# Substitutions in an antibody Fv against an Asgard rhodanese-like protein

The starting design is an antibody Fv that sits against a helix and the neighbouring loops of a rhodanese-like domain-containing protein from the Asgard group. The heavy chain (HC) supplies most of the interface, and the light chain (LC) adds charged contacts.

Target sequence: MSWLIEIISREDLWSKIEKGDKFKLLDVRDTPDYKREHIVGALHVLIAKMDKKNLKKLLSEDDLIITYSKDVDCPASGIAAVKLQNLGYKNVLRYRGGWQEWKNSNLPTE

Starting Fv: VH: QVQLVQSGAEVKKPGASVKVSCKASGYTFTRYFMHWVRQAPGQGLEWMGYILPANGKTKYNEKFKGKATMTSDTSASTAYMELSSLRSDDTAVYYCARSELLSPRLLDYWGQGTTVTVSS VL: DIVMTQSPSTLSASVGDRVTITCKASQSIKDDLAWYQQKPGKAPKLLISDADTLQSGVPSRFSGSGSGTEFTLTISSLQPDDFATYFCQQTYSSLLTFGQGTKLEIK

Predicted complex (target, then binder):
């Protein structure tokens, strides 16, 4: 499953933010973790609640979408990315390093 | 309360330079882009560029490369824009305005503006 | 560059009127449009993002609509505080561009 999803590095994700590129960043961790602290500008989406109706409130089908989860060992960001593709979202990347890598790199959070 | 407070009006002669400041308060200065927008007398709004205070990264509208230099001082929560080699057509009101990192093109709060007048 | 063209350039209206201002983009910008209000001697104020999303604290008589290349700003019942110049701005491209403005004047 993860072999079908292109991975974006921490460095390339930060470069997109610095350049003001247009994309959507999805945090697929549990609600308490998101509310406590998340990557700057991330939208919260639980995988169990990913359906076309809920996602239409947040996403357009041609958006560049980047998913992340807890850390490099957590499969959730890959599962979310595949689910998005199956729902018709064409441009999906996975930030596999996730919350742990971002936080440890002292990059912007909220 | 988010607030952007700019330096006062400037009157300059052609060939001089001017440095406008924009002091931010009520939010984490390094977590937002700071843009500069100009409005010549009787004219519309023209985007000049931005700086990301977290690392000093800038992006300029090509029209203003070589004219404008954007910097920031994170310890003072202050953004700066310097205009060099001033000409009379640089006479305008210059605004700072911020944007969120993942909504980088939406200018949600603006400074009060700084009038720069260039005359002989 | 994405050119934003507003119409009309000037609009005269009375308190209580319903007014509509139009903004046209030179190419599709999807829903990526903002509206700003600027009163004389003051900075612009963000009113609407994403074509139709009202910003916090903006009166509900303001609304936005449109997508693609054509967008409208509507004030349902004009108030004295609404006489100002209105600018649209596309948020689609990394080179931010604004419409030339629409001045709303008291009749």
């Amino acid at each position: 499953m993860s072999w079908l999803i292109e991975i974006i590095s921490r460095e390339d994700l930060w470069s997109k933010i610095e350049k003001g590129d247009k994309f959507k960043l999805l945090d697929v961790r549990d609600t308490p973790d998101y509310k406590r602290e998340h990557i700057v500008g991330a939208l919260h989406v639980l995988i169990a609640k990913m359906d076309k109706k809920n996602l239409k409130k947040l996403l357009s089908e041609d958006d560049l979408i980047i998913t992340y989860s807890k850390d490099v060992d957590c499969p959730a960001s890959g599962i979310a990315a595949v689910k998005l593709q199956n729902l018709g979202y064409k441009n999906v990347l996975r930030y596999r390093g996730g919350w742990q890598e971002w936080k440890n790199s002292n990059l912007p959070t909220e | 309360q988010v607030q952007l407070v700019q330096s006062g009006a400037e009157v300059k002669k052609p060939g001089a330079s001017v440095k406008v400041s924009c002091k931010a308060s009520g939010y984490t200065f390094t977590r937002y882009f700071m843009h500069w927008v100009r409005q010549a007398p009787g004219q519309g709004l023209e985007w000049m560029g931005y700086i990301l205070p977290a690392n000093g990264k800038t992006k300029y509208n090509e029209k203003f490369k070589g004219k404008a230099t954007m910097t920031s001082d994170t310890s003072a929560s202050t953004a700066y824009m310097e205009l060099s080699s001033l000409r009379s057509d640089d006479t305008a009101v210059y605004y700072c305005a911020r944007s969120e990192l993942l909504s980088p093109r939406l200018l949600d709060y603006w400074g009060q503006g700084t009038t720069v007048t260039v005359s002989s | 560059d994405i050119v934003m063209t507003q119409s009309p350039s000037t609009l005269s209206a009375s308190v209580g009127d319903r007014v509509t201002i139009t903004c046209k983009a030179s190419q599709s910008i999807k829903d990526d449009l903002a509206w700003y209000q600027q009163k004389p001697g003051k900075a612009p104020k963000l009113l609407i993002s994403d074509a139709d999303t009202l910003q916090s604290g903006v009166p509900s008589r303001f609304s936005g609509s449109g997508s693609g290349t054509e967008f409208t700003l509507t004030i349902s019942s004009l108030q004295p505080d609404d006489f100002a110049t209105y600018f649209c701005q596309q948020t689609y491209s990394s080179l931010l561009t604004f419409g030339q403005g629409t001045k709303l004047e008291i009749k």

Numbering runs sequentially along each chain, not by an antibody scheme. All structures and binding effects described here are computed predictions; none is measured.

In CDR-H3, HC L101 and L102 lie on a largely hydrophobic target patch around I17, while HC P104 and R105 meet target G20. HC F33, Y50, L52 and N55 gather around target E18, with Y50 hydrogen-bonding to the backbone there and at target K19. HC R31 reaches target T109, and LC K30 and D32 form salt bridges with target D62 and K22, respectively.

Each candidate makes one substitution in the baseline, the best design so far, and is compared with it.

## HC R31L

HC R31, in CDR-H1, hydrogen-bonds to the backbone of target T109. With leucine in its place, predicted binding is greatly reduced, so arginine stays. The candidate has no reliable pose from which to read contacts. Perhaps a purely hydrocarbon side chain is a poor neighbour for the target's exposed backbone.

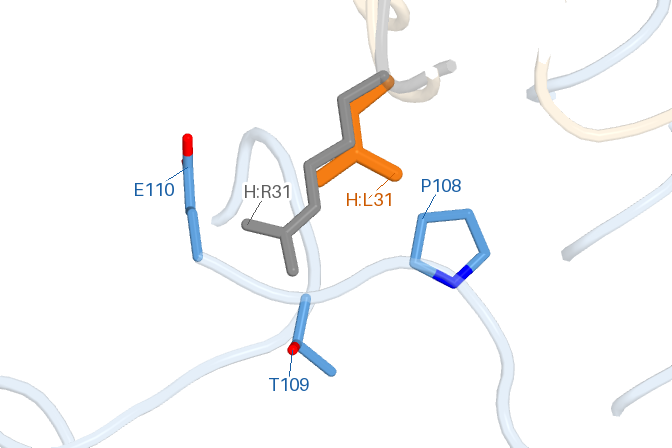
HC R31L beside target P108, T109 and E110, with the old side chain gray, the new one orange and target residues blue. Each close-up shows one of several predicted models, with close polar atoms joined by dashes; only those that persist from model to model count as bonds in the text.

## HC L101K

Lysine replaces HC L101, the CDR-H3 residue resting on target I17, V40 and P108. Predicted binding is sharply reduced, and the baseline stands. The Fv cannot be placed with confidence, probably because these nonpolar residues offer nothing to compensate a buried positive charge.

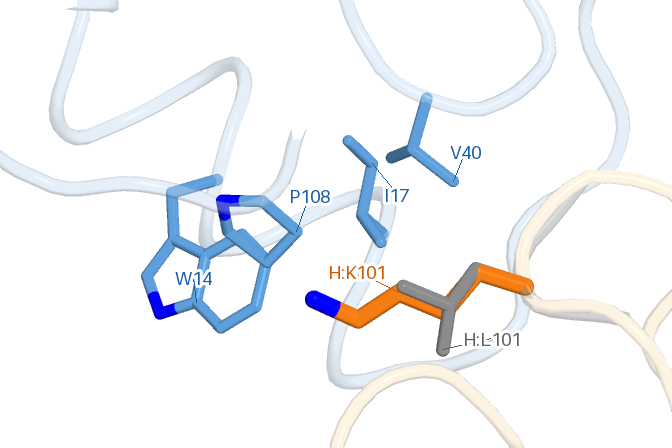
HC L101K, overlaid on the baseline pose, with target W14, I17, V40 and P108.

## HC L101D

This candidate puts aspartate at HC L101, against the same target I17, V40 and P108. Again predicted binding is greatly reduced, and leucine is kept. No dependable complex emerges. Since both charges fare badly, the likely problem is taking a charged group out of water while giving up leucine's packing.

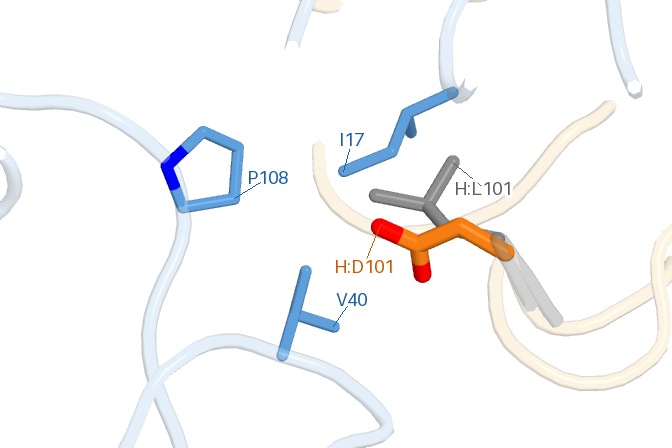
HC L101D, superimposed on the baseline pose, with target I17, V40 and P108.

## HC L52Y

In CDR-H2, HC L52 lies against target W14 and E18. Changing it to tyrosine leaves predicted binding much reduced, and the substitution is dropped. The pose is uncertain, but a long, rigid phenol may simply not fit where leucine meets the helix.

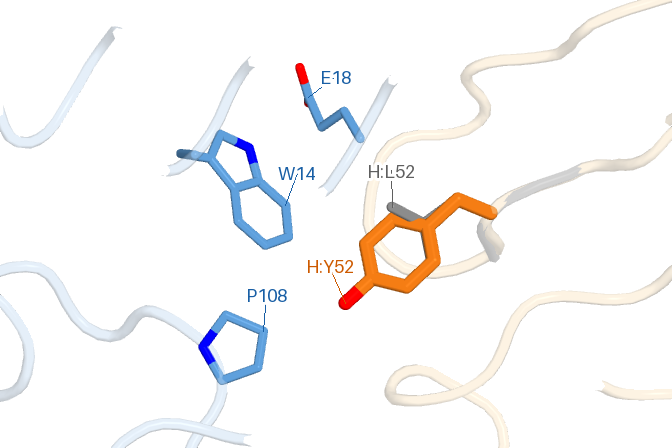
HC L52Y, laid onto the baseline pose, near target W14, E18 and P108.

## HC N55S

HC N55, also in CDR-H2, hydrogen-bonds to target E18 and here becomes serine. Predicted binding is greatly improved, and HC N55S enters the baseline.

Serine also hydrogen-bonds to target E18, so the contacts alone do not explain the gain. Its shorter side chain may make that bond with less strain or crowding.

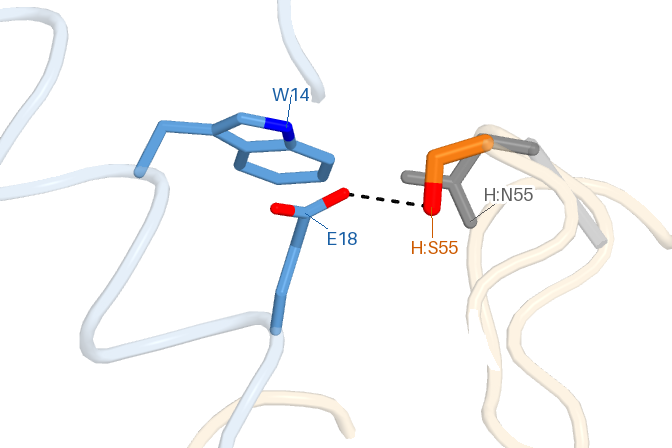
HC N55S with target W14 and E18.

## HC L102Q

Glutamine replaces HC L102, which spreads from CDR-H3 across target I17, F23, L25 and G41. Predicted binding is reduced, so the baseline keeps leucine.

Of those partners, glutamine retains only G41. Elsewhere, LC Y92 gains contact with target K22, and HC R105 comes close to that same lysine, bringing like charges together. Lost hydrophobic packing is the likeliest cost, and repulsion may add to it.

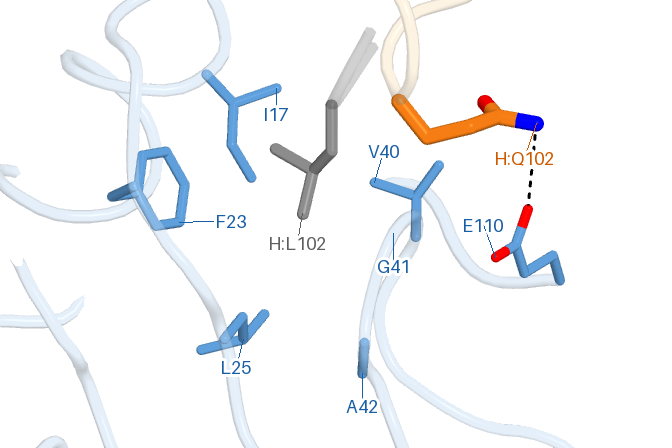
HC L102Q among target residues including I17, F23, L25 and G41.

## HC A54V

HC A54 touches target W14 from CDR-H2, and this candidate enlarges it to valine. Predicted binding is essentially unchanged, and alanine remains. Valine still contacts only W14, which suggests that its extra methyl groups are accommodated but reach no new partner.

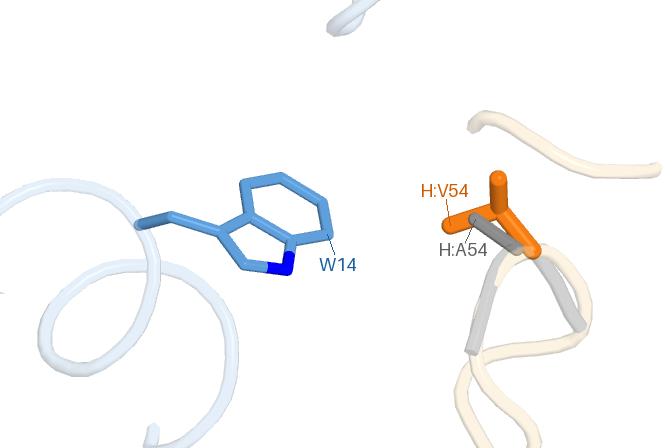
HC A54V next to target W14.

## LC K30I

LC K30, the CDR-L1 residue paired with target D62, becomes isoleucine. The result is strongly reduced predicted binding, and lysine is retained. Although the modelled complex is too uncertain to interpret, isoleucine cannot form a salt bridge and would presumably leave the carboxylate without its partner.

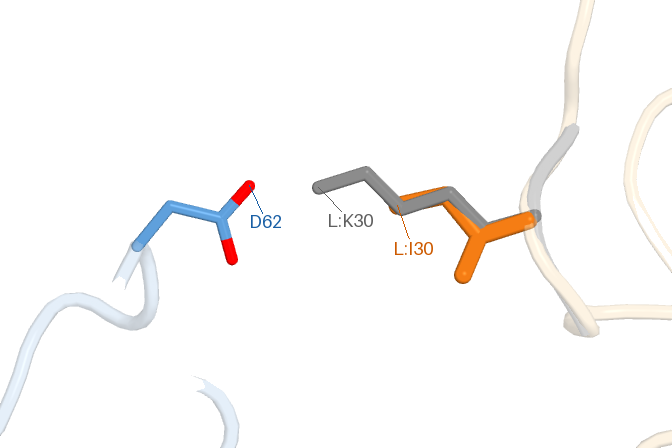
LC K30I, overlaid on the baseline pose, with target D62.

## HC L101W

Here tryptophan takes the place of HC L101 on target I17, V40 and P108. Predicted binding is reduced by a wide margin, leaving the baseline as it is. There is no trustworthy pose. Taken with the lysine and aspartate results, this suggests that the site selects for size and shape as well as hydrophobicity, and that an indole is too bulky.

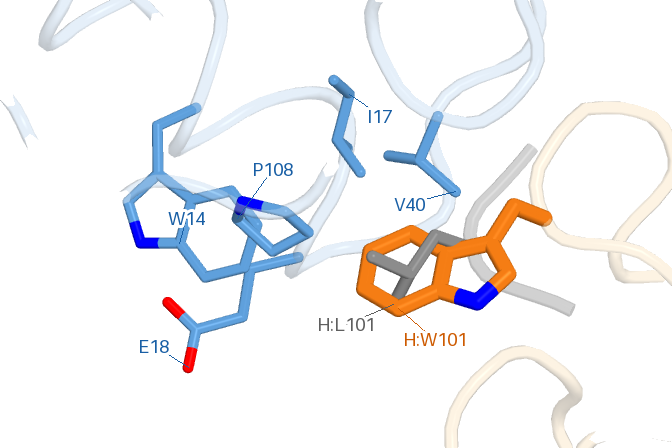
HC L101W with target W14, I17, E18, V40 and P108.

## HC L52I

HC L52, in contact with target W14 and E18, is exchanged for its isomer isoleucine. This leaves predicted binding about unchanged and is not carried forward.

Isoleucine keeps the contact with E18 but loses W14, while HC R31 gains packing against target T109. These shifts may offset each other. The position seems to accept different branching more readily than the bulk of tyrosine.

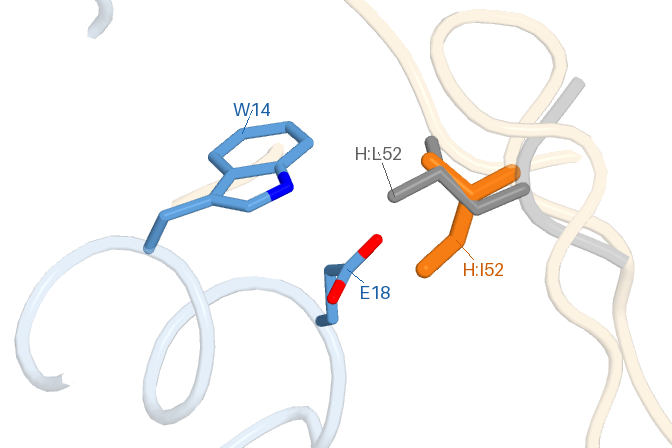
HC L52I beside target W14 and E18.

## LC K30H

Histidine now replaces LC K30, the salt-bridge partner of target D62. Predicted binding is greatly reduced, so lysine stays. The Fv's placement is unresolved. Histidine is shorter than lysine and mostly uncharged near neutral pH, so this result and the isoleucine one point to a need for both reach and positive charge.

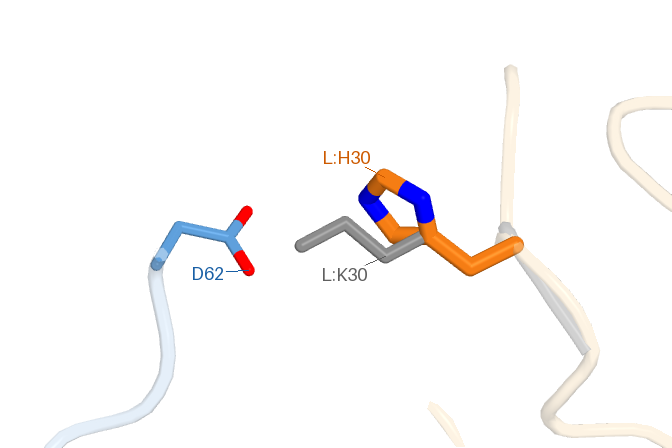
LC K30H, superimposed on the baseline pose, with target D62.

## HC S55P

HC S55, hydrogen-bonded to target E18, is changed to proline. The candidate shows sharply reduced predicted binding, and serine is kept. No clear binding mode results. Proline has neither a hydroxyl nor a backbone NH to donate a hydrogen bond, and its ring may also distort the CDR-H2 turn.

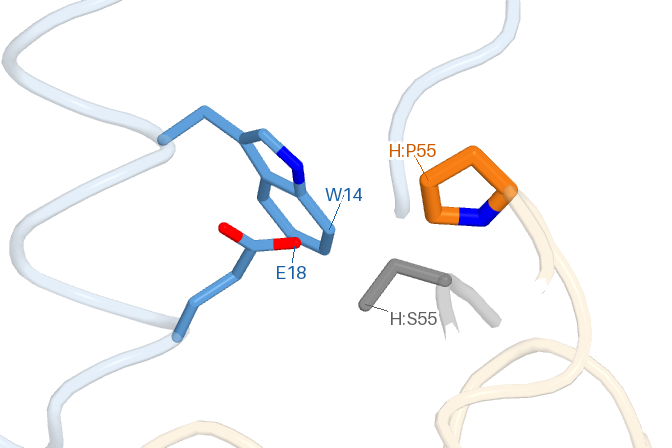
HC S55P near target W14 and E18.

## HC R31H

This substitution puts histidine at HC R31, which in the baseline bonds to the backbone of target T109. Predicted binding is improved, and HC R31H joins HC N55S in the baseline.

Histidine gives up that hydrogen bond and settles against target P108, so the bond is apparently dispensable. A flat, polar ring may pack well on proline while remaining compatible with nearby backbone and water, a combination leucine cannot offer.

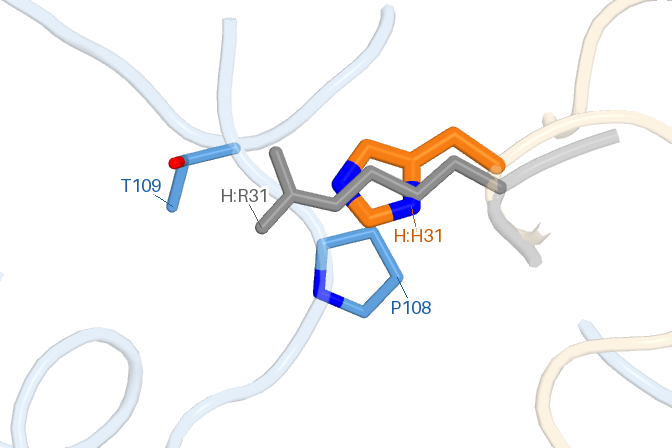
HC R31H with target P108 and T109.

## HC K57H

HC K57, in CDR-H2, only grazes target E18 and is replaced by histidine. Predicted binding is greatly reduced, and the baseline holds.

The candidate yields no reliable pose, and so light a contact does not explain so large an effect. Lysine's charge may complement target E18 at a distance, or its side chain may support the loop's shape.

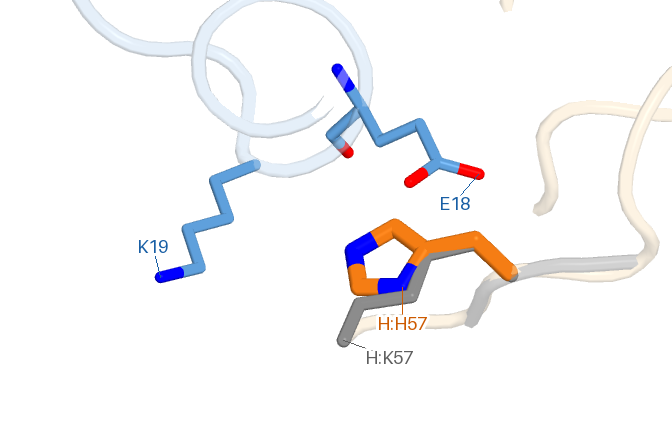
HC K57H, laid onto the baseline pose, with target E18 and K19.

## HC A54F

Phenylalanine replaces HC A54, whose only partner is target W14. With this substitution predicted binding is improved, and it is carried forward.

The ring keeps the W14 contact and extends to target L107 and P108. It probably helps by spanning hydrophobic surface between the helix and the C-terminal loop, which valine is too short to do.

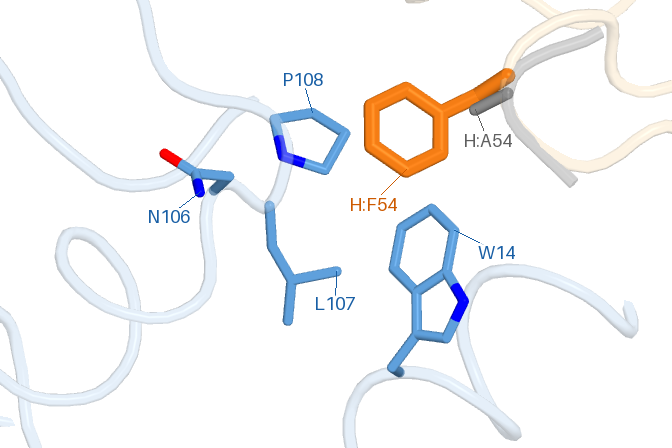
HC A54F among target W14, N106, L107 and P108.

## HC R31H, A54F and N55S together

The best design overall carries these three HC substitutions and the original LC. Its predicted binding is greatly improved over the start, and its interface is modelled with confidence.

Final Fv: VH: QVQLVQSGAEVKKPGASVKVSCKASGYTFTHYFMHWVRQAPGQGLEWMGYILPFSGKTKYNEKFKGKATMTSDTSASTAYMELSSLRSDDTAVYYCARSELLSPRLLDYWGQGTTVTVSS VL: DIVMTQSPSTLSASVGDRVTITCKASQSIKDDLAWYQQKPGKAPKLLISDADTLQSGVPSRFSGSGSGTEFTLTISSLQPDDFATYFCQQTYSSLLTFGQGTKLEIK

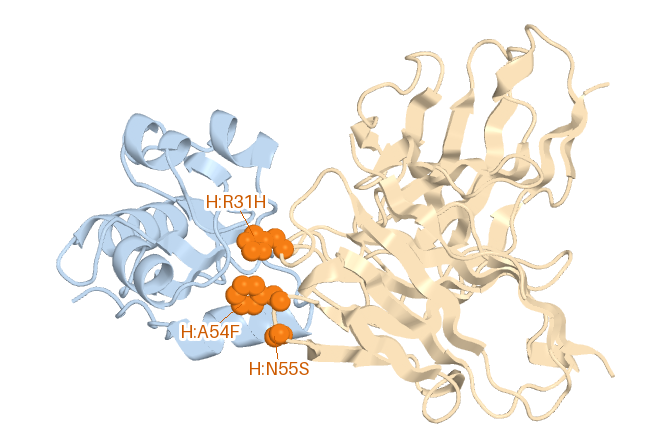
The whole final complex, with the target pale blue, the Fv pale orange and the side chains of HC R31H, A54F and N55S as orange spheres.

## What this target wants from a binder

The predictions favor a hydrophobic centre of well-fitted aliphatic side chains: HC L101 on target I17, V40 and P108, and HC L102 on target I17, F23 and L25. Beside it they favor rings, with phenylalanine at HC 54 bridging target W14, L107 and P108, and histidine at HC 31 against P108.

Around target E18, they prefer a small hydrogen-bond donor, serine, at HC 55, leucine or isoleucine at HC 52, and lysine at HC 57, which lies against E18 in the final model. Target D62 is best served by the long, positive side chain of LC K30. HC F33, Y50, P104 and R105 and LC D32 keep their contacts in the final design, but no candidate tests them.

The predictions argue against charge or great bulk at HC 101, a polar amide at HC 102, tyrosine at HC 52, proline at HC 55, leucine at HC 31, and giving up the lysine at LC 30 or HC 57.